# Mutational analysis of a minibinder against a DUF493 domain-containing protein

The target is a DUF493 domain-containing protein from an Anaerolineaceae bacterium.

Target sequence: MDEQSQPQLEFPLLFPLRIIGEEAEDFEEFVLEIVRRHVPDLLSENVVSRLSREQRYRSISVEFIAQNRAQVDNLCQELSQHKRIKMLL

Starting binder sequence: NIAEKIAEKFFKDKKEREELLELLEEIAEEKIEFIEKKLKEPGMKERIEKLLRKFGFKNIKEFKKAFKSFSKREKAEFLIGLAELGLIKYENQ

The predicted pose of the binder on its target:
């Protein structure tokens, strides 16, 4: 019953996350420092970084094996504390 | 109206809005491929079909065809729909 009111994900699972903010020289390192605190075994091949067409925004895509919902929620909560990060997807 | 809520959340500066919308459009197109893949996994089909019916489509084939003509705002609305179903995470400053 309550499963349909809140989706149930079975962990561990491969979790994709995209982090978007205004481009700055240190933006990528700023983001990845936060991500690695929550995902210490993050592999560089599982990070894709790109600029928007007019280079105003940088999009950083990470994929990792999430162990539980708390890991995902804690990562997103920390990222959301920073005004430099405009959107998480 | 969901489209109005999306506009209020994402797009207050017209110029900043357009470039951000272009980036979101590219992401939404990637998520179409993601949900096609997820339709093959046990347990995901029902959730994804509920999302497609929310947009008024019976199946992924018809949704994909129509998706190409979605506005940038409608594509952003799709991303929010995925988040509401727990298929992706969505948060916005």
């Amino acid at each position: 019953m309550d499963e349909q009111s809140q989706p149930q994900l079975e962990f561990p699972l491969l979790f994709p996350l995209r982090i978007i903010g205004e481009e700055a020289e240190d933006f990528e390192e700023f983001v990845l420092e936060i991500v690695r605190r929550h995902v210490p075994d993050l592999l560089s091949e599982n990070v894709v970084s790109r600029l928007s067409r007019e280079q105003r925004y940088r999009s950083i895509s990470v994929e990792f094996i999430a162990q539980n919902r708390a890991q995902v929620d804690n990562l997103c909560q920390e990222l959301s504390q920073h005004k430099r990060i405009k959107m998480l997807l | 109206n969901i489209a109005e809520k999306i506009a209020e959340k994402f797009f207050k500066d017209k110029k900043e809005r357009e470039e951000l919308l272009e980036l979101l459009e590219e992401i939404a197109e990637e998520k179409i491929e993601f949900i096609e893949k997820k339709l093959k996994e046990p347990g995901m089909k029902e959730r994804i079909e509920k999302l497609l019916r929310k947009f008024g489509f019976k199946n992924i084939k018809e949704f994909k065809k129509a998706f190409k003509s979605f506005s940038k705002r409608e594509k952003a609305e799709f991303l929010i729909g995925l988040a509401e179903l727990g298929l992706i995470k969505y948060e916005n400053q």

All structures and changes in binding described here are computed predictions for each variant, not measurements.

Design 1. The mutation E91->H alters the binder's C-terminal loop, where E91 hydrogen-bonds to target S80 and pairs its backbone with that of target L88. With E91->H applied, predicted binding to the target is maintained. Histidine rests against S80 without the hydrogen bond and keeps the backbone pairing, which suggests that the bond to S80 is dispensable. The starting sequence remains the working design.

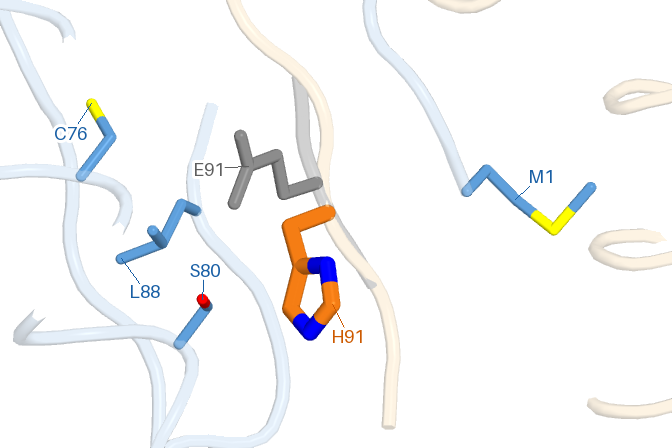
Binder mutation E91->H with target C76, S80 and L88; in the close-ups, the old side chain is gray, the new one orange and target residues blue. Throughout, dashed lines are the polar contacts of just the one model drawn; the discussion ignores those that don't recur across predictions.

Design 2. The binder receives E22->D, K37->R, L85->N and Y90->F. In helix 2, E22 forms a salt bridge with target R53, while Y90 in the C-terminal loop lies against target L89; K37 and L85 have no stable partner. This variant's affinity is estimated to be higher than that of the working design, which it replaces. D22 keeps the salt bridge, F90 covers target M87 as well as L89, R37 grazes target L14 and P16, and N85 grazes target Q6 and P7. Binder E26 also gains a salt bridge with target R18. A ring without a hydroxyl may better suit the nonpolar M87 and L89, but the four effects cannot be separated.

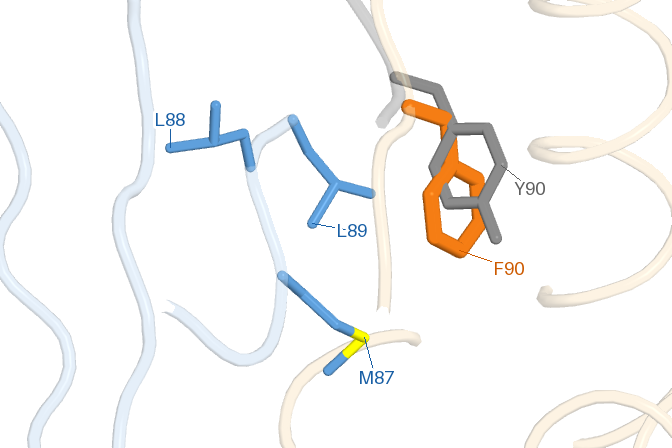
Binder mutation Y90->F with target M87, L88 and L89.

Design 3. The mutation E30->G changes a helix 2 glutamate that is salt-bridged to target R18. On a quick pass, the prediction is that E30->G hurts binding. Glycine makes no lasting contact, the binder shifts on the target, and binder E26 also loses its bridge to R18. The charge pair probably helps position the helix, although glycine may also weaken the helix itself. E30 is retained.

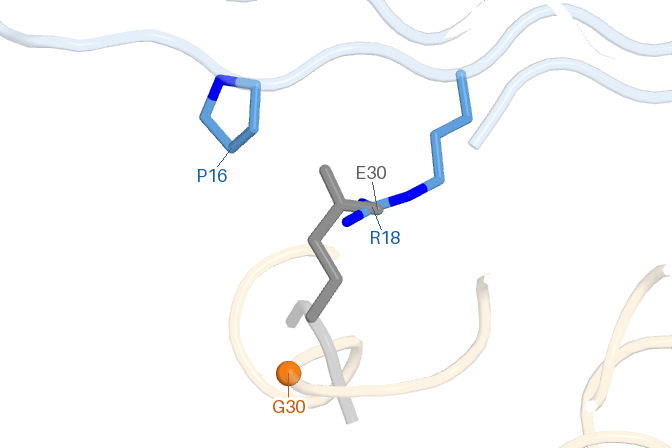
Binder mutation E30->G with target P16 and R18.

Design 4. The mutations E26->M and R37->Y both fall in helix 2, where E26 bridges to target R18 and R50 and R37 brushes target L14 and P16. All told, the variant is predicted to bind the target much more weakly. It cannot be placed reliably on the target, so its contacts are unknown. Removing an acid that faces two arginines is a plausible cause, but the tyrosine may contribute. Neither mutation is kept.

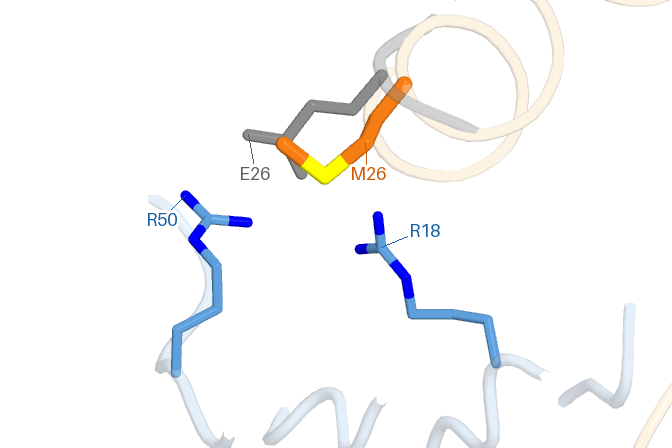
Binder mutation E26->M with target R18 and R50, the variant superimposed on the earlier design's pose.

Design 5. The mutation F90->I replaces the binder ring that lies on target M87 and L89. With F90->I applied, binding is expected to be reduced. The bound arrangement is too uncertain to assign contacts. Since isoleucine is also nonpolar, the position seems to need more than hydrophobicity, perhaps the reach and flat face of a ring. F90 stays.

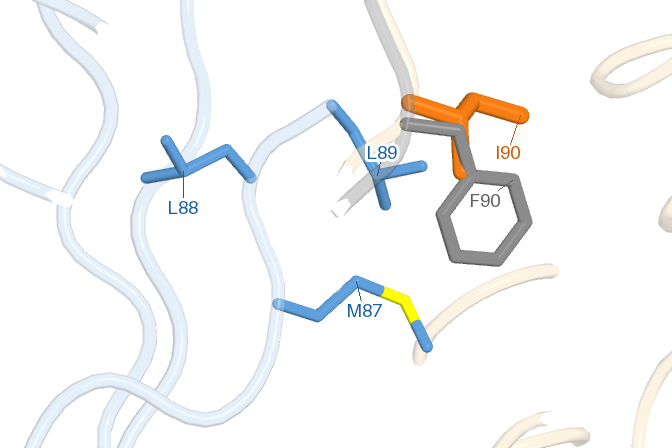
Binder mutation F90->I with target M87, L88 and L89.

Design 6. The binder receives L23->I and N92->I. L23 in helix 2 touches target I20 and S52, and N92 in the C-terminal loop touches target M87. The variant's affinity is estimated to be much higher than that of the working design, and both mutations are carried forward. Each isoleucine keeps its predecessor's partners, while binder E91 hydrogen-bonds to target S80 and binder Q93 settles against target K86. Isoleucine plausibly matches the methionine better than a polar amide does, though neither mutation is tested alone.

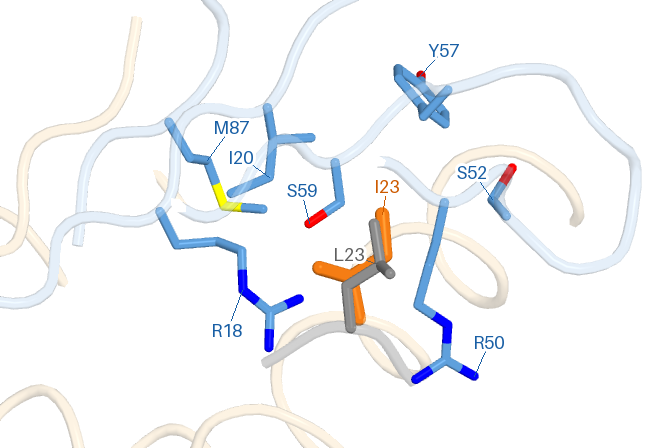
Binder mutation L23->I with surrounding target residues, including I20, S52, Y57 and S59.

Design 7. The mutation A7->L enlarges a helix 1 residue that has no persistent contact with the target. A first look at the prediction indicates that A7->L helps binding greatly, and it enters the working design. L7 only just reaches target M87, but binder F11 now lies against target K86 and M87, and binder K9 no longer sits near the like-charged K86. Binder K89 loses a salt bridge to target D73, and F90 loses contact with M87. The leucine's own contact seems too light to explain the gain, so it may act by adjusting how helix 1 sits.

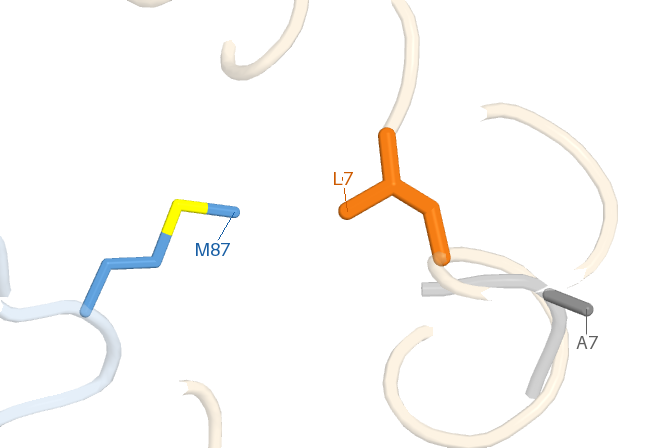
Binder mutation A7->L with target M87.

Design 8. The mutations are I27->V, K38->L and K89->P. In helix 2, I27 contacts target R18 and L89 and K38 has no regular partner; in the C-terminal loop, K89 contacts target C76. Overall, the variant is modelled to bind more strongly, and it becomes the working design. V27 keeps the same partners, L38 reaches target L9, and P89 nestles among target F15, C76 and L89. Binder K31 also forms hydrogen bonds to the backbone of target P16 and L89. Exchanging two lysines for nonpolar residues beside hydrophobic surface is a likely benefit, with individual contributions unresolved.

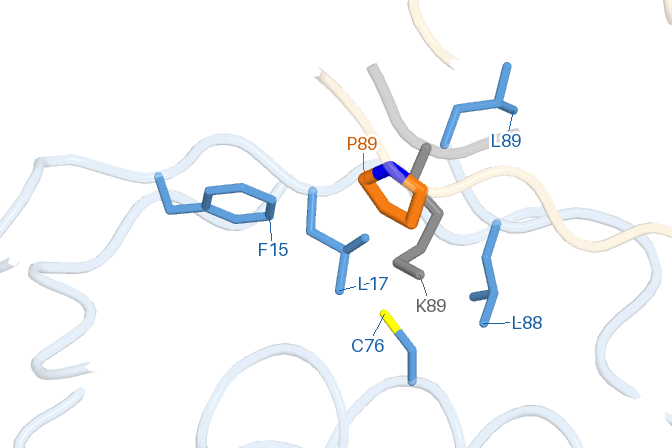
Binder mutation K89->P with target F15, L17, C76, L88 and L89.

Design 9. The binder receives F11->E, F34->P and E41->P. F11 leans on target K86, F34 in helix 2 covers target L13, F15 and P16, and E41 skims target E10. With these mutations applied, predicted binding is sharply reduced. E11 and P34 both lose hold of the target, although P41 meets target L9. The likely costs are the two missing aromatic contacts and a proline within a helix, where it cannot donate a backbone hydrogen bond. The working design is unchanged.

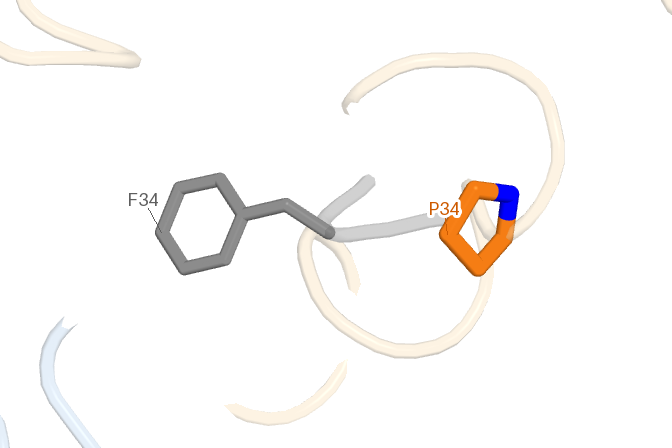
Binder mutation F34->P, with the old binder superimposed on the new pose and no target residue near enough to be drawn.

Design 10. The mutations V27->I and I92->M alter binder V27, which touches target R18 and L89, and I92, which touches target M87. The variant's affinity is estimated to be lower than that of the working design, so it is set aside. Both new residues keep the same partners, and these contacts do not explain the result. Binder L7 and F90 lose contact with M87 while binder L20 gains it, so the longer side chains may disturb the fit nearby.

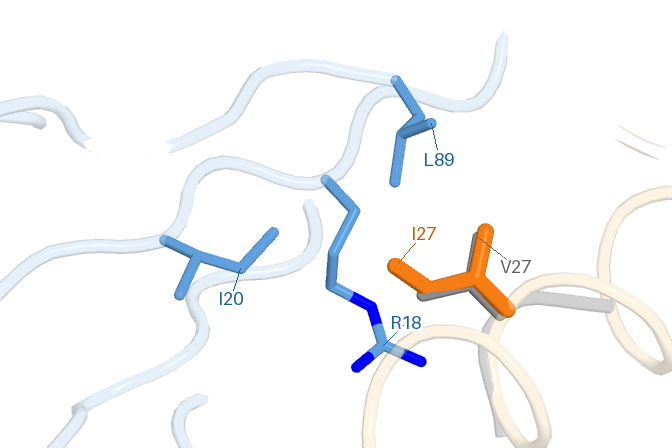
Binder mutation V27->I with target R18, I20 and L89.

Design 11. The binder receives E16->R, E84->D, P89->A and Q93->K. E16 lies against target R56 and Y57, E84 has no stable contact, P89 sits among target F15, C76 and L89, and Q93 hydrogen-bonds to the backbone of target S80, H82, I85 and K86. In brief, the set is predicted to hurt binding, and it is not adopted. R16 hydrogen-bonds to Y57 but brings positive charge near K86, and A89 only brushes the patch that proline filled. K93 preserves the backbone bonds, and D84 stays out of contact. Repulsion at position 16 and looser packing at 89 are the likeliest causes.

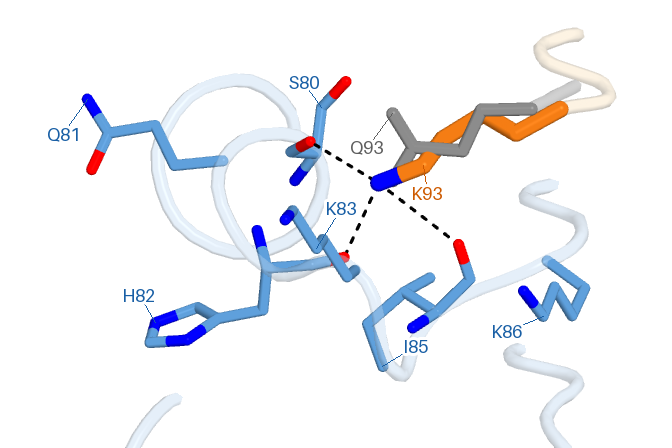
Binder mutation Q93->K with nearby target residues, including S80, H82, I85 and K86.

Design 12. The mutations E19->N and K31->W lie in helix 2. E19 hydrogen-bonds to target S52 and the backbone of target E54 and R56, and forms a salt bridge with R56; K31 bonds to the backbone of target P16 and L89. All told, the variant is computed to bind far more weakly and is dropped. Both new residues make only glancing contacts, and binder F34 comes away from target L13 and F15. Asparagine is probably too short for the glutamate's network and lacks its charge, while tryptophan is a poor substitute for lysine's flexible hydrogen-bond donor. Either loss could dominate.

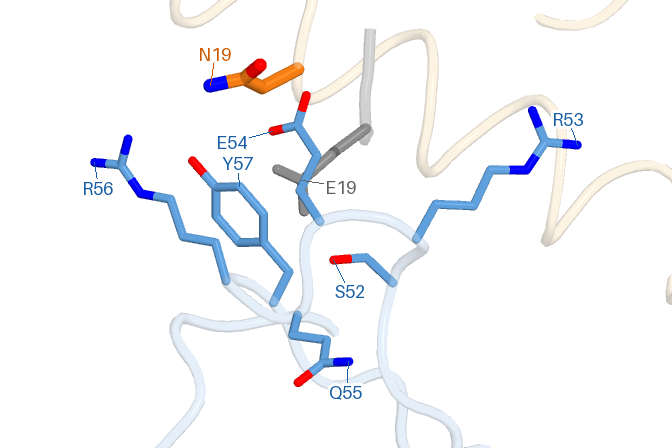
Binder mutation E19->N with target S52 through Y57.

Design 13. The mutations K31->A and Q93->E change two binder residues that bond to target backbone, K31 at P16 and L89, and Q93 at S80, H82, I85 and K86. With both applied, binding is expected to be reduced. A31 makes no sustained contact, and of the hydrogen bonds at position 93 only the backbone pairing with K86 survives. Neither new side chain can donate a hydrogen bond to a backbone carbonyl, which may account for the decline. K31 and Q93 are retained.

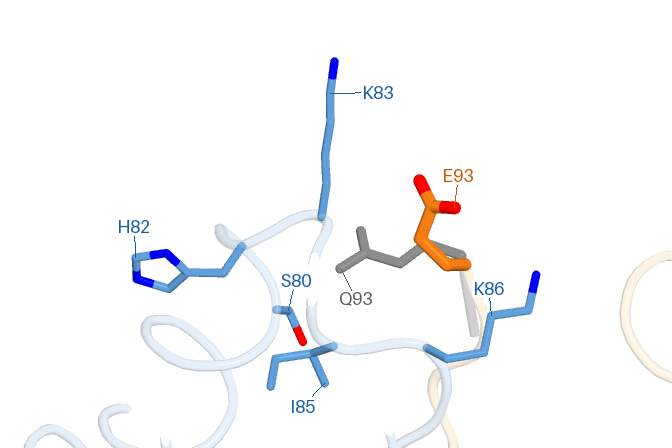
Binder mutation Q93->E with target S80, H82, K83, I85 and K86.

Design 14. The binder receives L38->V and E84->N. L38 touches target L9, whereas E84 in helix 5 has no consistent partner. The variant's affinity is estimated to be close to that of the working design, which stays in place. V38 still reaches L9 and N84 remains unengaged, suggesting that a smaller nonpolar residue suffices at position 38.

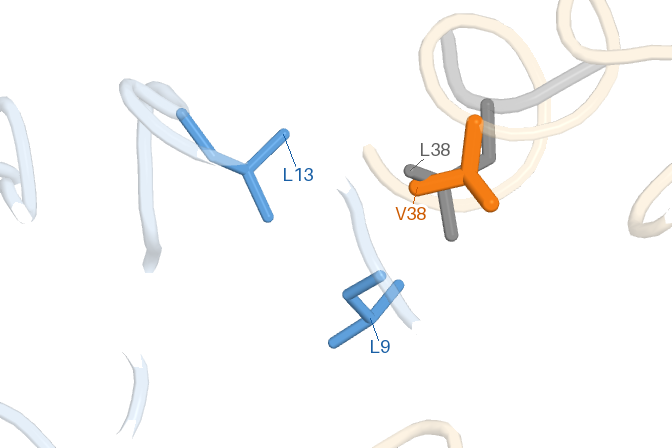
Binder mutation L38->V with target L9 and L13.

Design 15. The mutations are E26->Y and F90->R. Binder E26 forms a salt bridge with target R18, and in the current working design F90 rests on both target M87 and L89. On a quick pass, the pair is predicted to hurt binding and is not kept. Y26 lies against target R18 and R50 without balancing their charge, and R90 only grazes target L88 and L89. As in designs 4 and 5, the result is consistent with a preference for an acid at position 26 and an aromatic ring at 90.

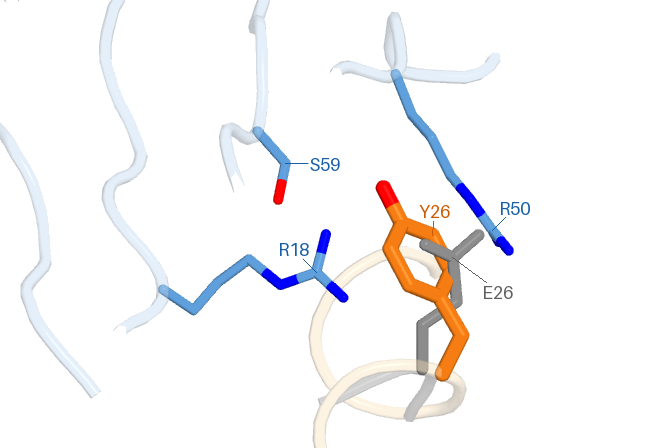
Binder mutation E26->Y with target R18, R50 and S59.

Design 16. The binder receives R47->V, G86->F and E91->F. R47 in helix 3 contacts target P7, the loop residue G86 lightly touches target L9 and R69, and E91 pairs its backbone with target L88. Taken together, the variant is predicted to bind much more weakly and is discarded. V47 and F86 both contact P7. F91 lies on target S80 but loses the pairing with L88, and binder Q93 loses its bond to S80. Histidine kept that pairing in design 1, so displacement of the C-terminal loop is a plausible cause, whether from F91 or from replacing the flexible glycine.

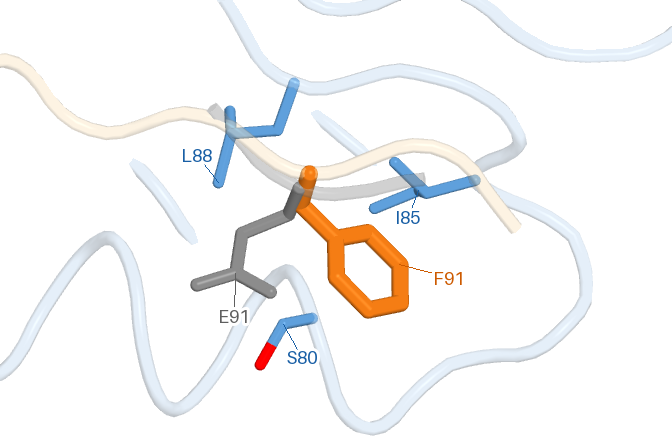
Binder mutation E91->F with target S80, I85 and L88.

The best design overall is design 8, which carries A7->L, E22->D, L23->I, I27->V, K37->R, K38->L, L85->N, K89->P, Y90->F and N92->I. It is predicted to bind far better than the starting binder, and its interface is modelled with confidence.

Final binder sequence: NIAEKILEKFFKDKKEREELLDILEEVAEEKIEFIERLLKEPGMKERIEKLLRKFGFKNIKEFKKAFKSFSKREKAEFLIGLAENGLIPFEIQ

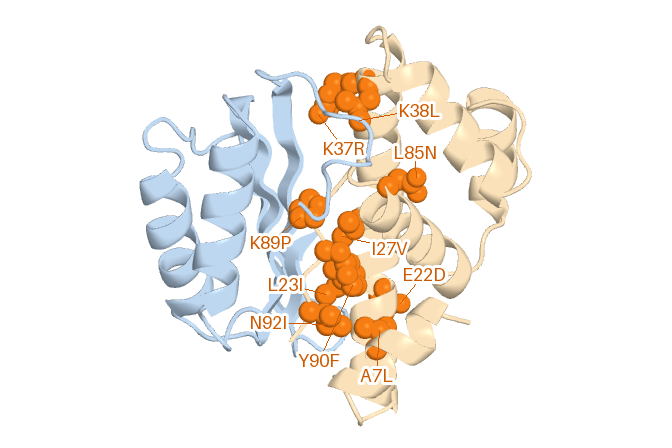
The final complex, with the target in pale blue, the binder in pale orange and side chains that differ from the start as orange spheres.

The predictions favor a binder that surrounds target M87 and L89 with closely fitted nonpolar side chains, here L7, L24, V27, F90 and I92. Single mutations support leucine over alanine at position 7 and phenylalanine over isoleucine at 90; most other preferences are inferred from grouped mutations. Further hydrophobic cover comes from binder F34 over target L13, F15 and P16, from P89 against target F15 and C76, and from leucine or valine at 38 beside target L9.

Around these patches, the predictions favor acids along helix 2 facing target arginines: E19 with R56, aspartate or glutamate at 22 with R53, and E26 and E30 with R18. They also favor side chains at binder positions 31 and 93 that donate hydrogen bonds to target backbone, and a C-terminal loop that pairs with the backbone of target K86 and L88. The changes they disfavor are removing those acids or donors, placing glycine or proline within helix 2, bringing positive charge near target K86, replacing the contacting phenylalanines, and adding bulk that may pull the C-terminal loop out of its pairing.